An isoleucine on a helix of the ribonuclease VapC sits at the center of the site considered here, with other nonpolar side chains beside it and charged ones around the rim. The binder is an 82-residue miniprotein that meets this surface with three helices.

Target sequence: MKVVLDSHAILAYINDEPAAEKVQEYLNLGKEGKVGLYMNVVNVGEVYYVLSRRKGVDVANIAIALLKREPITFIIADERLALMAGRIKAFHKLSYADAFAAATAIDLDAVLLTGDDEFKSVEDKVKIEWL

Starting binder: DLLVETYREVAEINPGVEEEELIKSLIELMLKIAKEAKKNGPIFKDFIKDVKKFFKDEEDYDVSEEVVEKAAKEFKKKLKKQ

In silico complex, binder last:
Amino acid sequence: MKVVLDSHAILAYINDEPAAEKVQEYLNLGKEGKVGLYMNVVNVGEVYYVLSRRKGVDVANIAIALLKREPITFIIADERLALMAGRIKAFHKLSYADAFAAATAIDLDAVLLTGDDEFKSVEDKVKIEWL
Amino acid sequence: DLLVETYREVAEINPGVEEEELIKSLIELMLKIAKEAKKNGPIFKDFIKDVKKFFKDEEDYDVSEEVVEKAAKEFKKKLKKQ
Repeated sequence: MKVVLDSHAILAYINDEPAAEKVQEYLNLGKEGKVGLYMNVVNVGEVYYVLSRRKGVDVANIAIALLKREPITFIIADERLALMAGRIKAFHKLSYADAFAAATAIDLDAVLLTGDDEFKSVEDKVKIEWL
Repeated sequence: DLLVETYREVAEINPGVEEEELIKSLIELMLKIAKEAKKNGPIFKDFIKDVKKFFKDEEDYDVSEEVVEKAAKEFKKKLKKQ
């Protein structure tokens, strides 16, 4: 089973929001080798700028360093994936960063773990595990 | 060592910052995070545990020049052991 994490899921985990418990369960399953966890580097960048804005760059730097220790495979945003995300963005009401999460999930045949309601617009194309 | 690994990741994001300046900045942030431990999410749990172990004689984790300078020297030694 492959699971893609978006910025919403990771920010919930970092900020200890209610959804953090379910994210922790998936991270534990990843540590046990029971699921493959993935995240696009564009969504990592979104986590970074949101944390930088809300908590300062110094805290954001530490949070990213700690995130890199989690059992997550980080997916490069190459031209092919950027064009996939661009096509999703063209026809669905998603931010471009969210379109990268959706494109990554489609490309990997993975489930997208998110609590961001904007992903409802792509439910017919992407398997979603709702937080 | 989680503190050393954290330093190295932060250094990669900040390539223009001198080692001593970055160490002191990280020490100050460690103290701040430890002082406000209850306000931080679960991703910080192991980091905070290691910070408290590193600053084992501190109770309030106040940022002072004396504490920062002493800790920075100790942390620099820790980096060189790898």

Every structure described is a prediction, and every binding outcome is inferred from those structures without any measurement.

At the start, that isoleucine, target Ile62, touches binder Thr6 in helix 1, Leu26 and Leu29 in helix 2, and Phe44 and Phe47 in helix 3. Binder Glu5 and Glu9 form salt bridges with target Arg69 and Lys68, respectively. Each candidate is made from, and compared with, the best design so far, called the incumbent.

## Candidate 1: I43T

If the binder carries I43T, it is predicted to bind far less strongly. Binder Ile43, in helix 3, rests against target Tyr13, Ile14, Leu66 and Leu67, whereas the threonine variant cannot be placed reliably on the target. Threonine is smaller and bears a hydroxyl, which probably suits this nonpolar hollow poorly. The starting design remains the incumbent.

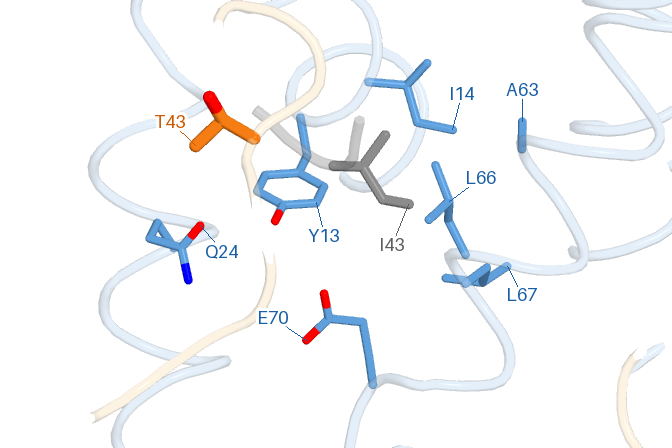
I43T beside target Tyr13, Ile14, Leu66 and Leu67, with the old side chain gray, the new one orange and target residues blue. Only one of the repeated predictions is pictured each time, with dashes for its possible hydrogen bonds; the description keeps to bonds found in a majority of the models.

## Candidate 2: I13P/F47I

Here I13P/F47I is examined. Predicted binding is greatly diminished, and the pair is dropped. In the incumbent, Ile13 of helix 1 only grazes target Tyr48 and Asn61, while Phe47 covers target Ile62 and Leu66. The variant yields no dependable complex. Proline may distort the helix, and isoleucine may cover less than the ring does, but their effects cannot be separated.

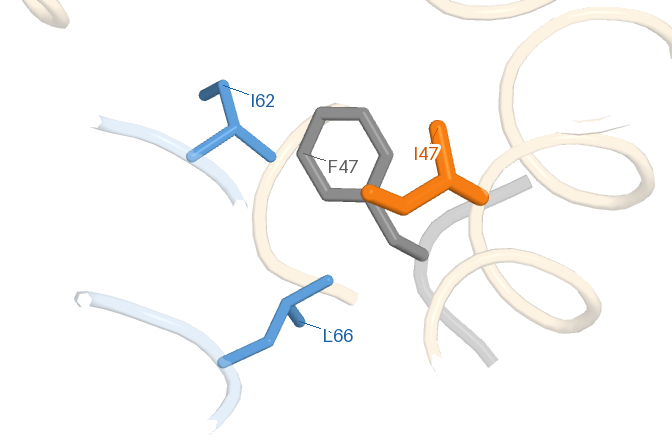
F47I beside target Ile62 and Leu66.

## Candidate 3: P42V

Applied to the incumbent, P42V is predicted to be highly detrimental to binding. Binder Pro42 lies at the start of helix 3, against target Tyr13 and Asp16; with valine, the binding mode becomes uncertain. Proline often suits a helix's first turn, and its rigid ring may set the local backbone while touching the tyrosine. Proline stays.

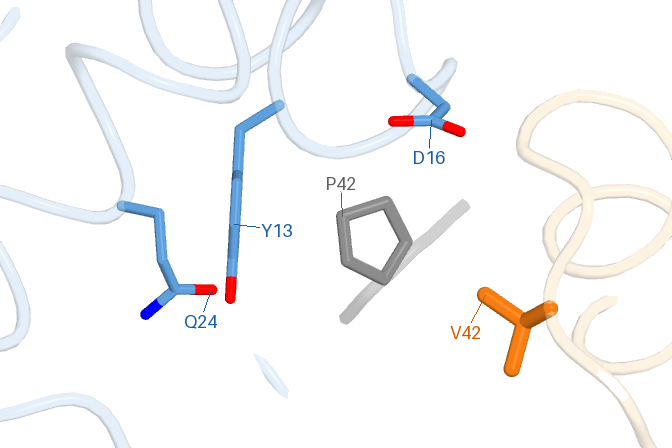
P42V laid onto the earlier design's pose, near target Tyr13, Asp16 and Gln24.

## Candidate 4: P42I

If the binder takes P42I instead, it is again expected to bind far less strongly. No convincing arrangement replaces the proline's contacts with target Tyr13 and Asp16. Isoleucine and valine are both nonpolar and β-branched, so hydrophobicity alone appears unable to stand in for proline's shape. The incumbent is unchanged.

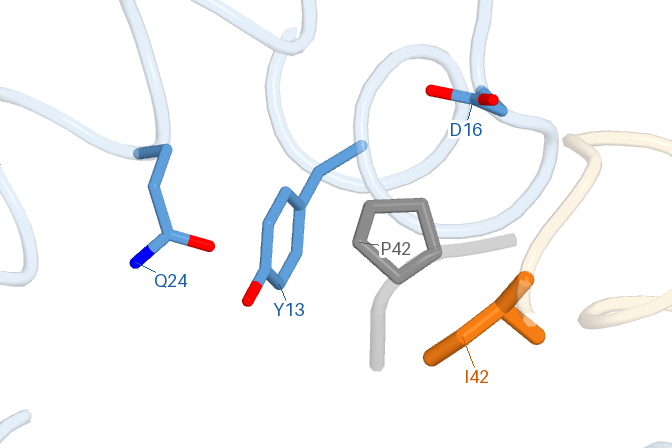
P42I laid onto the earlier design's pose, near target Tyr13, Asp16 and Gln24.

## Candidate 5: L2V

Here L2V is examined. Modelled binding is essentially unaffected. Near the beginning of binder helix 1, leucine and valine both lean on target Arg69, suggesting that this flexible partner accommodates either size. Leu2 is retained.

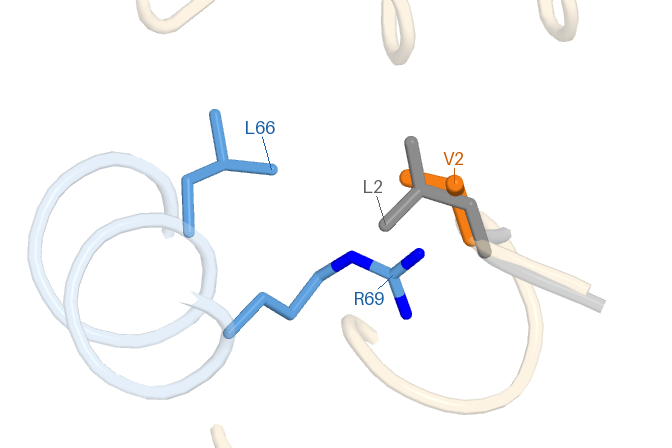
L2V beside target Leu66 and Arg69.

## Candidate 6: I13M

Applied to the incumbent, I13M is predicted to benefit binding. Where isoleucine hardly reaches target Tyr48 and Asn61, methionine settles against Asn61 and Ile64, although binder Thr6 loses contact with target Ile62. The longer, unbranched chain plausibly spans a gap that isoleucine cannot. This candidate becomes the incumbent.

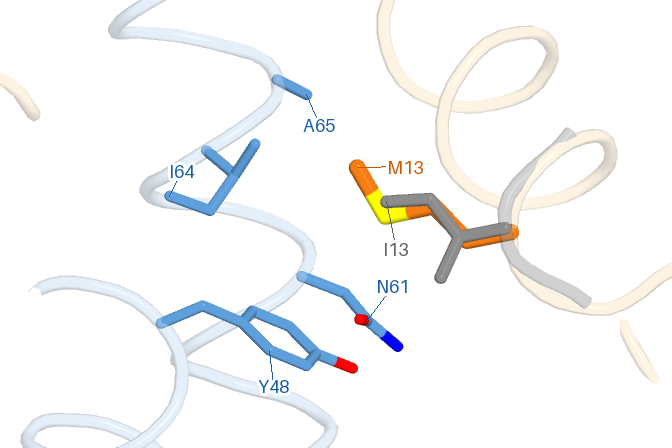
I13M beside target Tyr48, Asn61, Ile64 and Ala65.

## Candidate 7: M13Q

If the incumbent is mutated by M13Q, it is predicted to bind less strongly. Glutamine merely brushes target Asn61 and Ile64, and binder Phe44 loses contact with target Ile62. Because glutamine is about as long as methionine, nonpolar character seems to matter as well as reach. Met13 stays.

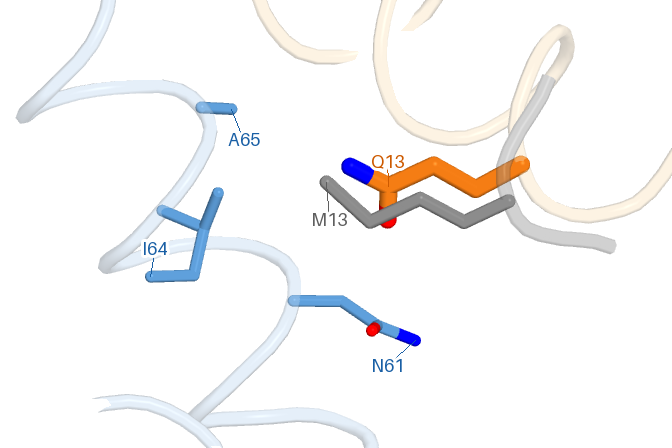
M13Q beside target Asn61, Ile64 and Ala65.

## Candidate 8: F44L

Here the mutation is F44L. Computed binding is sharply diminished. Phe44 of binder helix 3 lies across target Ile62, Ala63 and Leu66, and the leucine variant finds no well-defined position on the target. Leucine is also hydrophobic, so the size and flat face of the ring are probably what count. Phe44 is kept.

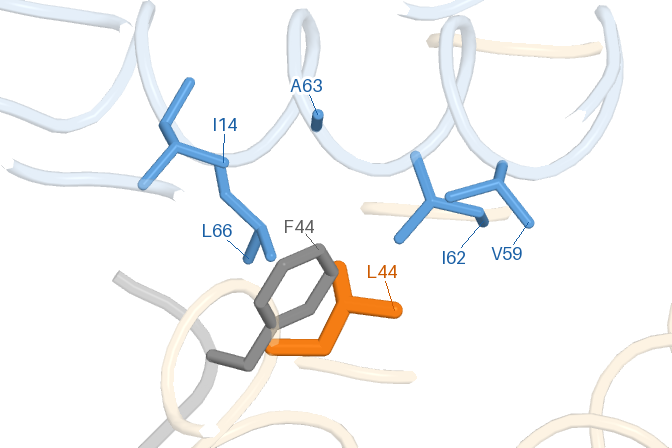
F44L among target Ile14, Val59, Ile62, Ala63 and Leu66.

## Candidate 9: M13S

Applied to the incumbent, M13S is predicted to be detrimental to binding. Methionine's packing against target Asn61 and Ile64 gives way to a glancing contact with Lys68. Short and polar, serine apparently offers neither the reach nor the surface needed, and it is not carried forward.

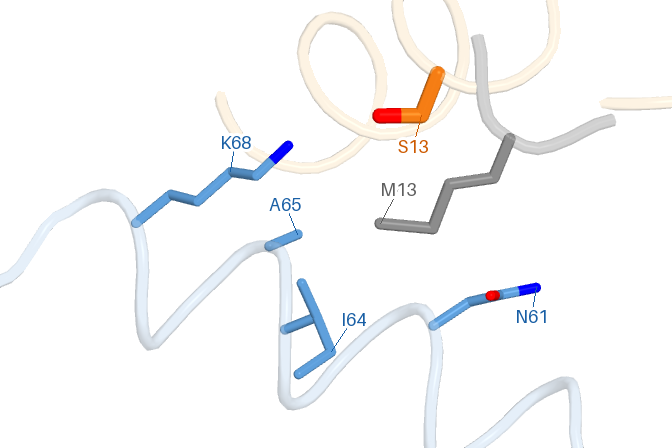
M13S beside target Asn61, Ile64, Ala65 and Lys68.

## Candidate 10: G41F

If the binder carries G41F, it is expected to bind about as strongly. Gly41, in the binder loop before helix 3, makes a backbone-to-backbone hydrogen bond with target Ile14. Phenylalanine trades this for packing against target Ile14 and Lys55. Elsewhere, binder Thr6 and Leu26 gain contact with target Ile62, and binder Phe44 with target Val59. The added packing may only offset the lost bond, and the incumbent stands.

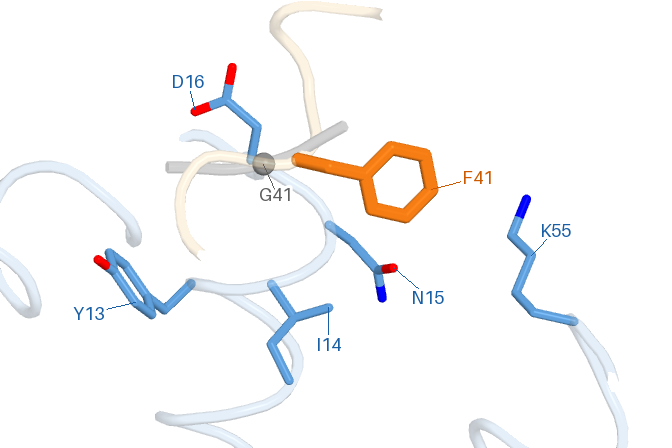
G41F near target Tyr13, Ile14, Asn15, Asp16 and Lys55.

## Candidate 11: V10N

Here V10N is examined. Predicted binding is diminished. Val10 of binder helix 1 rests on target Asn61; asparagine hydrogen-bonds to it instead, and binder Thr6 regains target Ile62. Polar groups must give up water to pair with each other, so the new bond may not repay the lost packing. Valine remains.

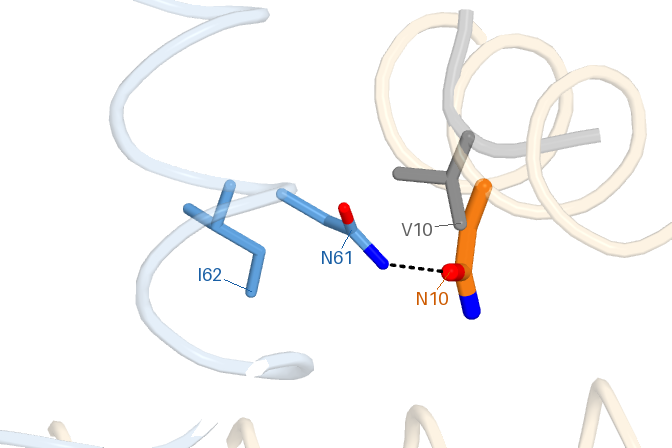
V10N beside target Asn61 and Ile62.

## Candidate 12: N40F

Applied to the incumbent, N40F is predicted to be highly beneficial for binding. Binder loop residue Asn40 has no consistent partner on the target, whereas phenylalanine reaches target Val59. Binder Thr6 also returns to target Ile62. Covering additional nonpolar surface is the likely source of the gain, and N40F joins I13M in the incumbent.

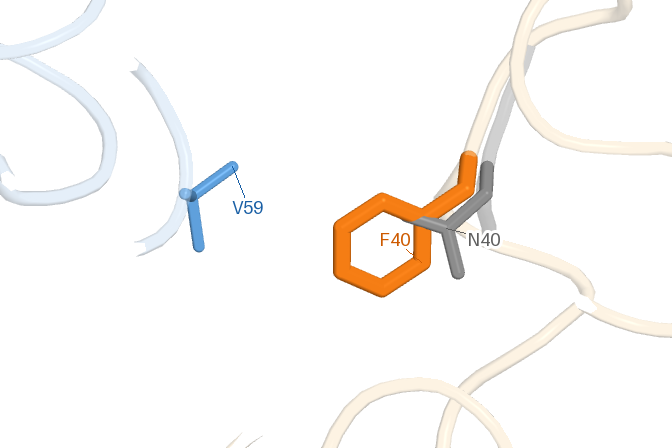
N40F beside target Val59.

## Candidate 13: I43L

If the incumbent takes I43L, it is predicted to bind more strongly. Leucine keeps the contacts with target Tyr13, Ile14 and Leu66, gives up Leu67, and adds Ala63 and Glu70. Unlike threonine, it preserves the nonpolar volume of isoleucine, and its more distant branch point seems to fit the hollow better. The mutation is carried forward.

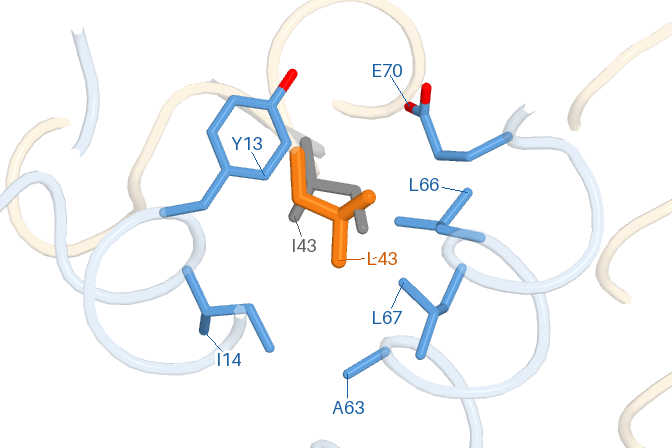
I43L among target Tyr13, Ile14, Ala63, Leu66, Leu67 and Glu70.

## Candidate 14: L29Y/G41M

Here L29Y/G41M is examined. Modelled binding is diminished. In binder helix 2, Tyr29 keeps leucine's contacts with target Asp58 and Ile62 and adds Val59, while binder Leu26 gains packing on Ile62. Binder Met41 touches target Ile14 but lacks glycine's backbone hydrogen bond. Since G41F loses that bond without a net penalty, the contacts do not settle which mutation is responsible. Neither is kept.

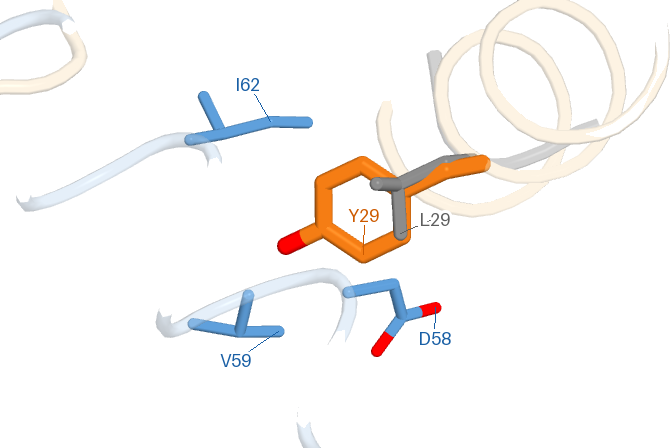
L29Y beside target Asp58, Val59 and Ile62.

## Candidate 15: T6I/M13Q

Applied together, T6I/M13Q is predicted to be roughly neutral for binding. Binder position 6 shifts from target Ile62 to Ala65 and Leu66. Position 13 exchanges packing on target Asn61, Ile64 and Ala65 for faint contact with Asn61 and Lys68, and binder Val10 loses Asn61. M13Q alone is unfavorable in an earlier incumbent, so T6I may compensate, but it is not tested by itself. The incumbent stands.

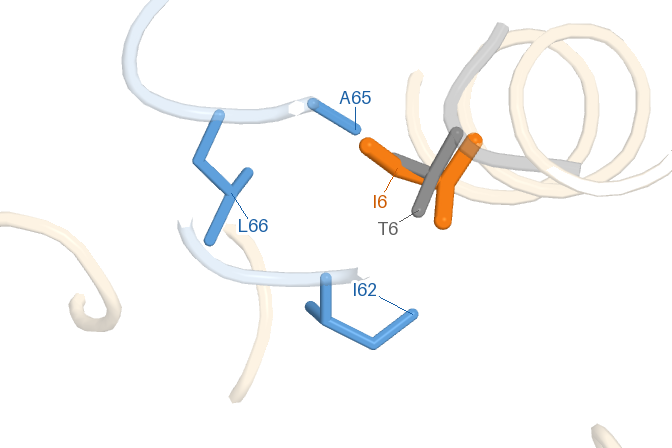
T6I beside target Ile62, Ala65 and Leu66.

## Candidate 16: L26F/L29G

If the binder carries L26F/L29G, it is predicted to bind far more strongly. In helix 2, Phe26 presses on target Ile62, which Leu26 only skims. Gly29 gives up leucine's packing on target Asp58 and Ile62, retaining only marginal contact with them and Val59. Binder Lys32 now lies against target Asp58 and forms a salt bridge, although binder Glu28 brings a like charge close by. Binder Thr6, Pro42 and Leu43 lose target Ile62, Asp16 and Ala63, respectively.

Positions 26 and 29 are about a helical turn apart, so removing one side chain may make room for the larger ring and let the helix resettle. Neither mutation can be credited alone, and both enter the incumbent.

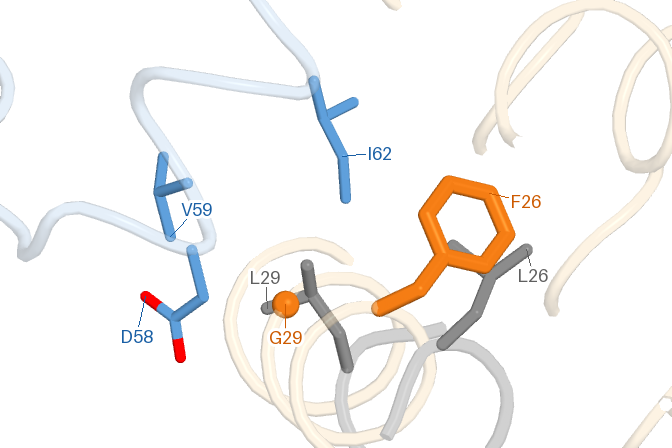
L26F/L29G beside target Asp58, Val59 and Ile62.

## What the target favors

The best design overall carries I13M/L26F/L29G/N40F/I43L. Its interface is modelled with confidence, and it is predicted to bind far better than the start.

Final binder: DLLVETYREVAEMNPGVEEEELIKSFIEGMLKIAKEAKKFGPLFKDFIKDVKKFFKDEEDYDVSEEVVEKAAKEFKKKLKKQ

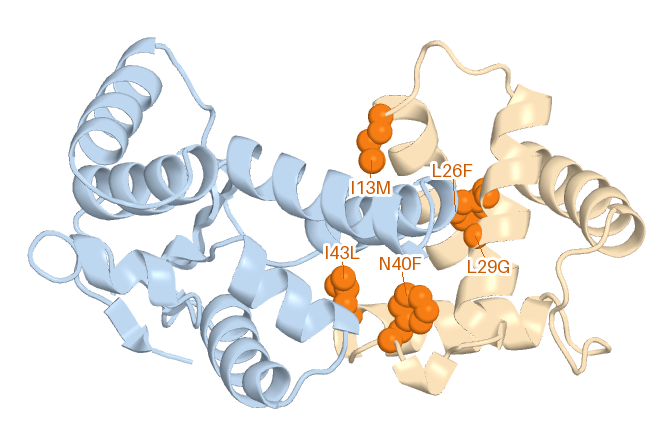
The whole final complex, with the target pale blue, the binder pale orange and side chains that differ from the start as orange spheres.

The predictions favor a closely fitted nonpolar core around target Tyr13, Ile14, Ile62 and Leu66. Binder helix 3 supplies it with proline at 42, leucine in preference to isoleucine at 43, and phenylalanines at 44 and 47, although the evidence for 47 comes only from a double mutant. Phenylalanine at binder position 40 extends the cover to target Lys55 and Val59, and a long nonpolar chain at 13 reaches target Asn61 and Ile64. In helix 2, Phe26 and Gly29 are favored as a pair. At the rim, binder Glu5, Glu9 and Lys32 complement target Arg69, Lys68 and Asp58, though no candidate mutates these residues.

The predictions disfavor β-branched replacements for binder Pro42, shrinking Phe44 to leucine, and polar side chains at 10, 13 or 43. Position 2 accepts leucine or valine, and larger residues at 41 show no advantage over glycine and its backbone hydrogen bond.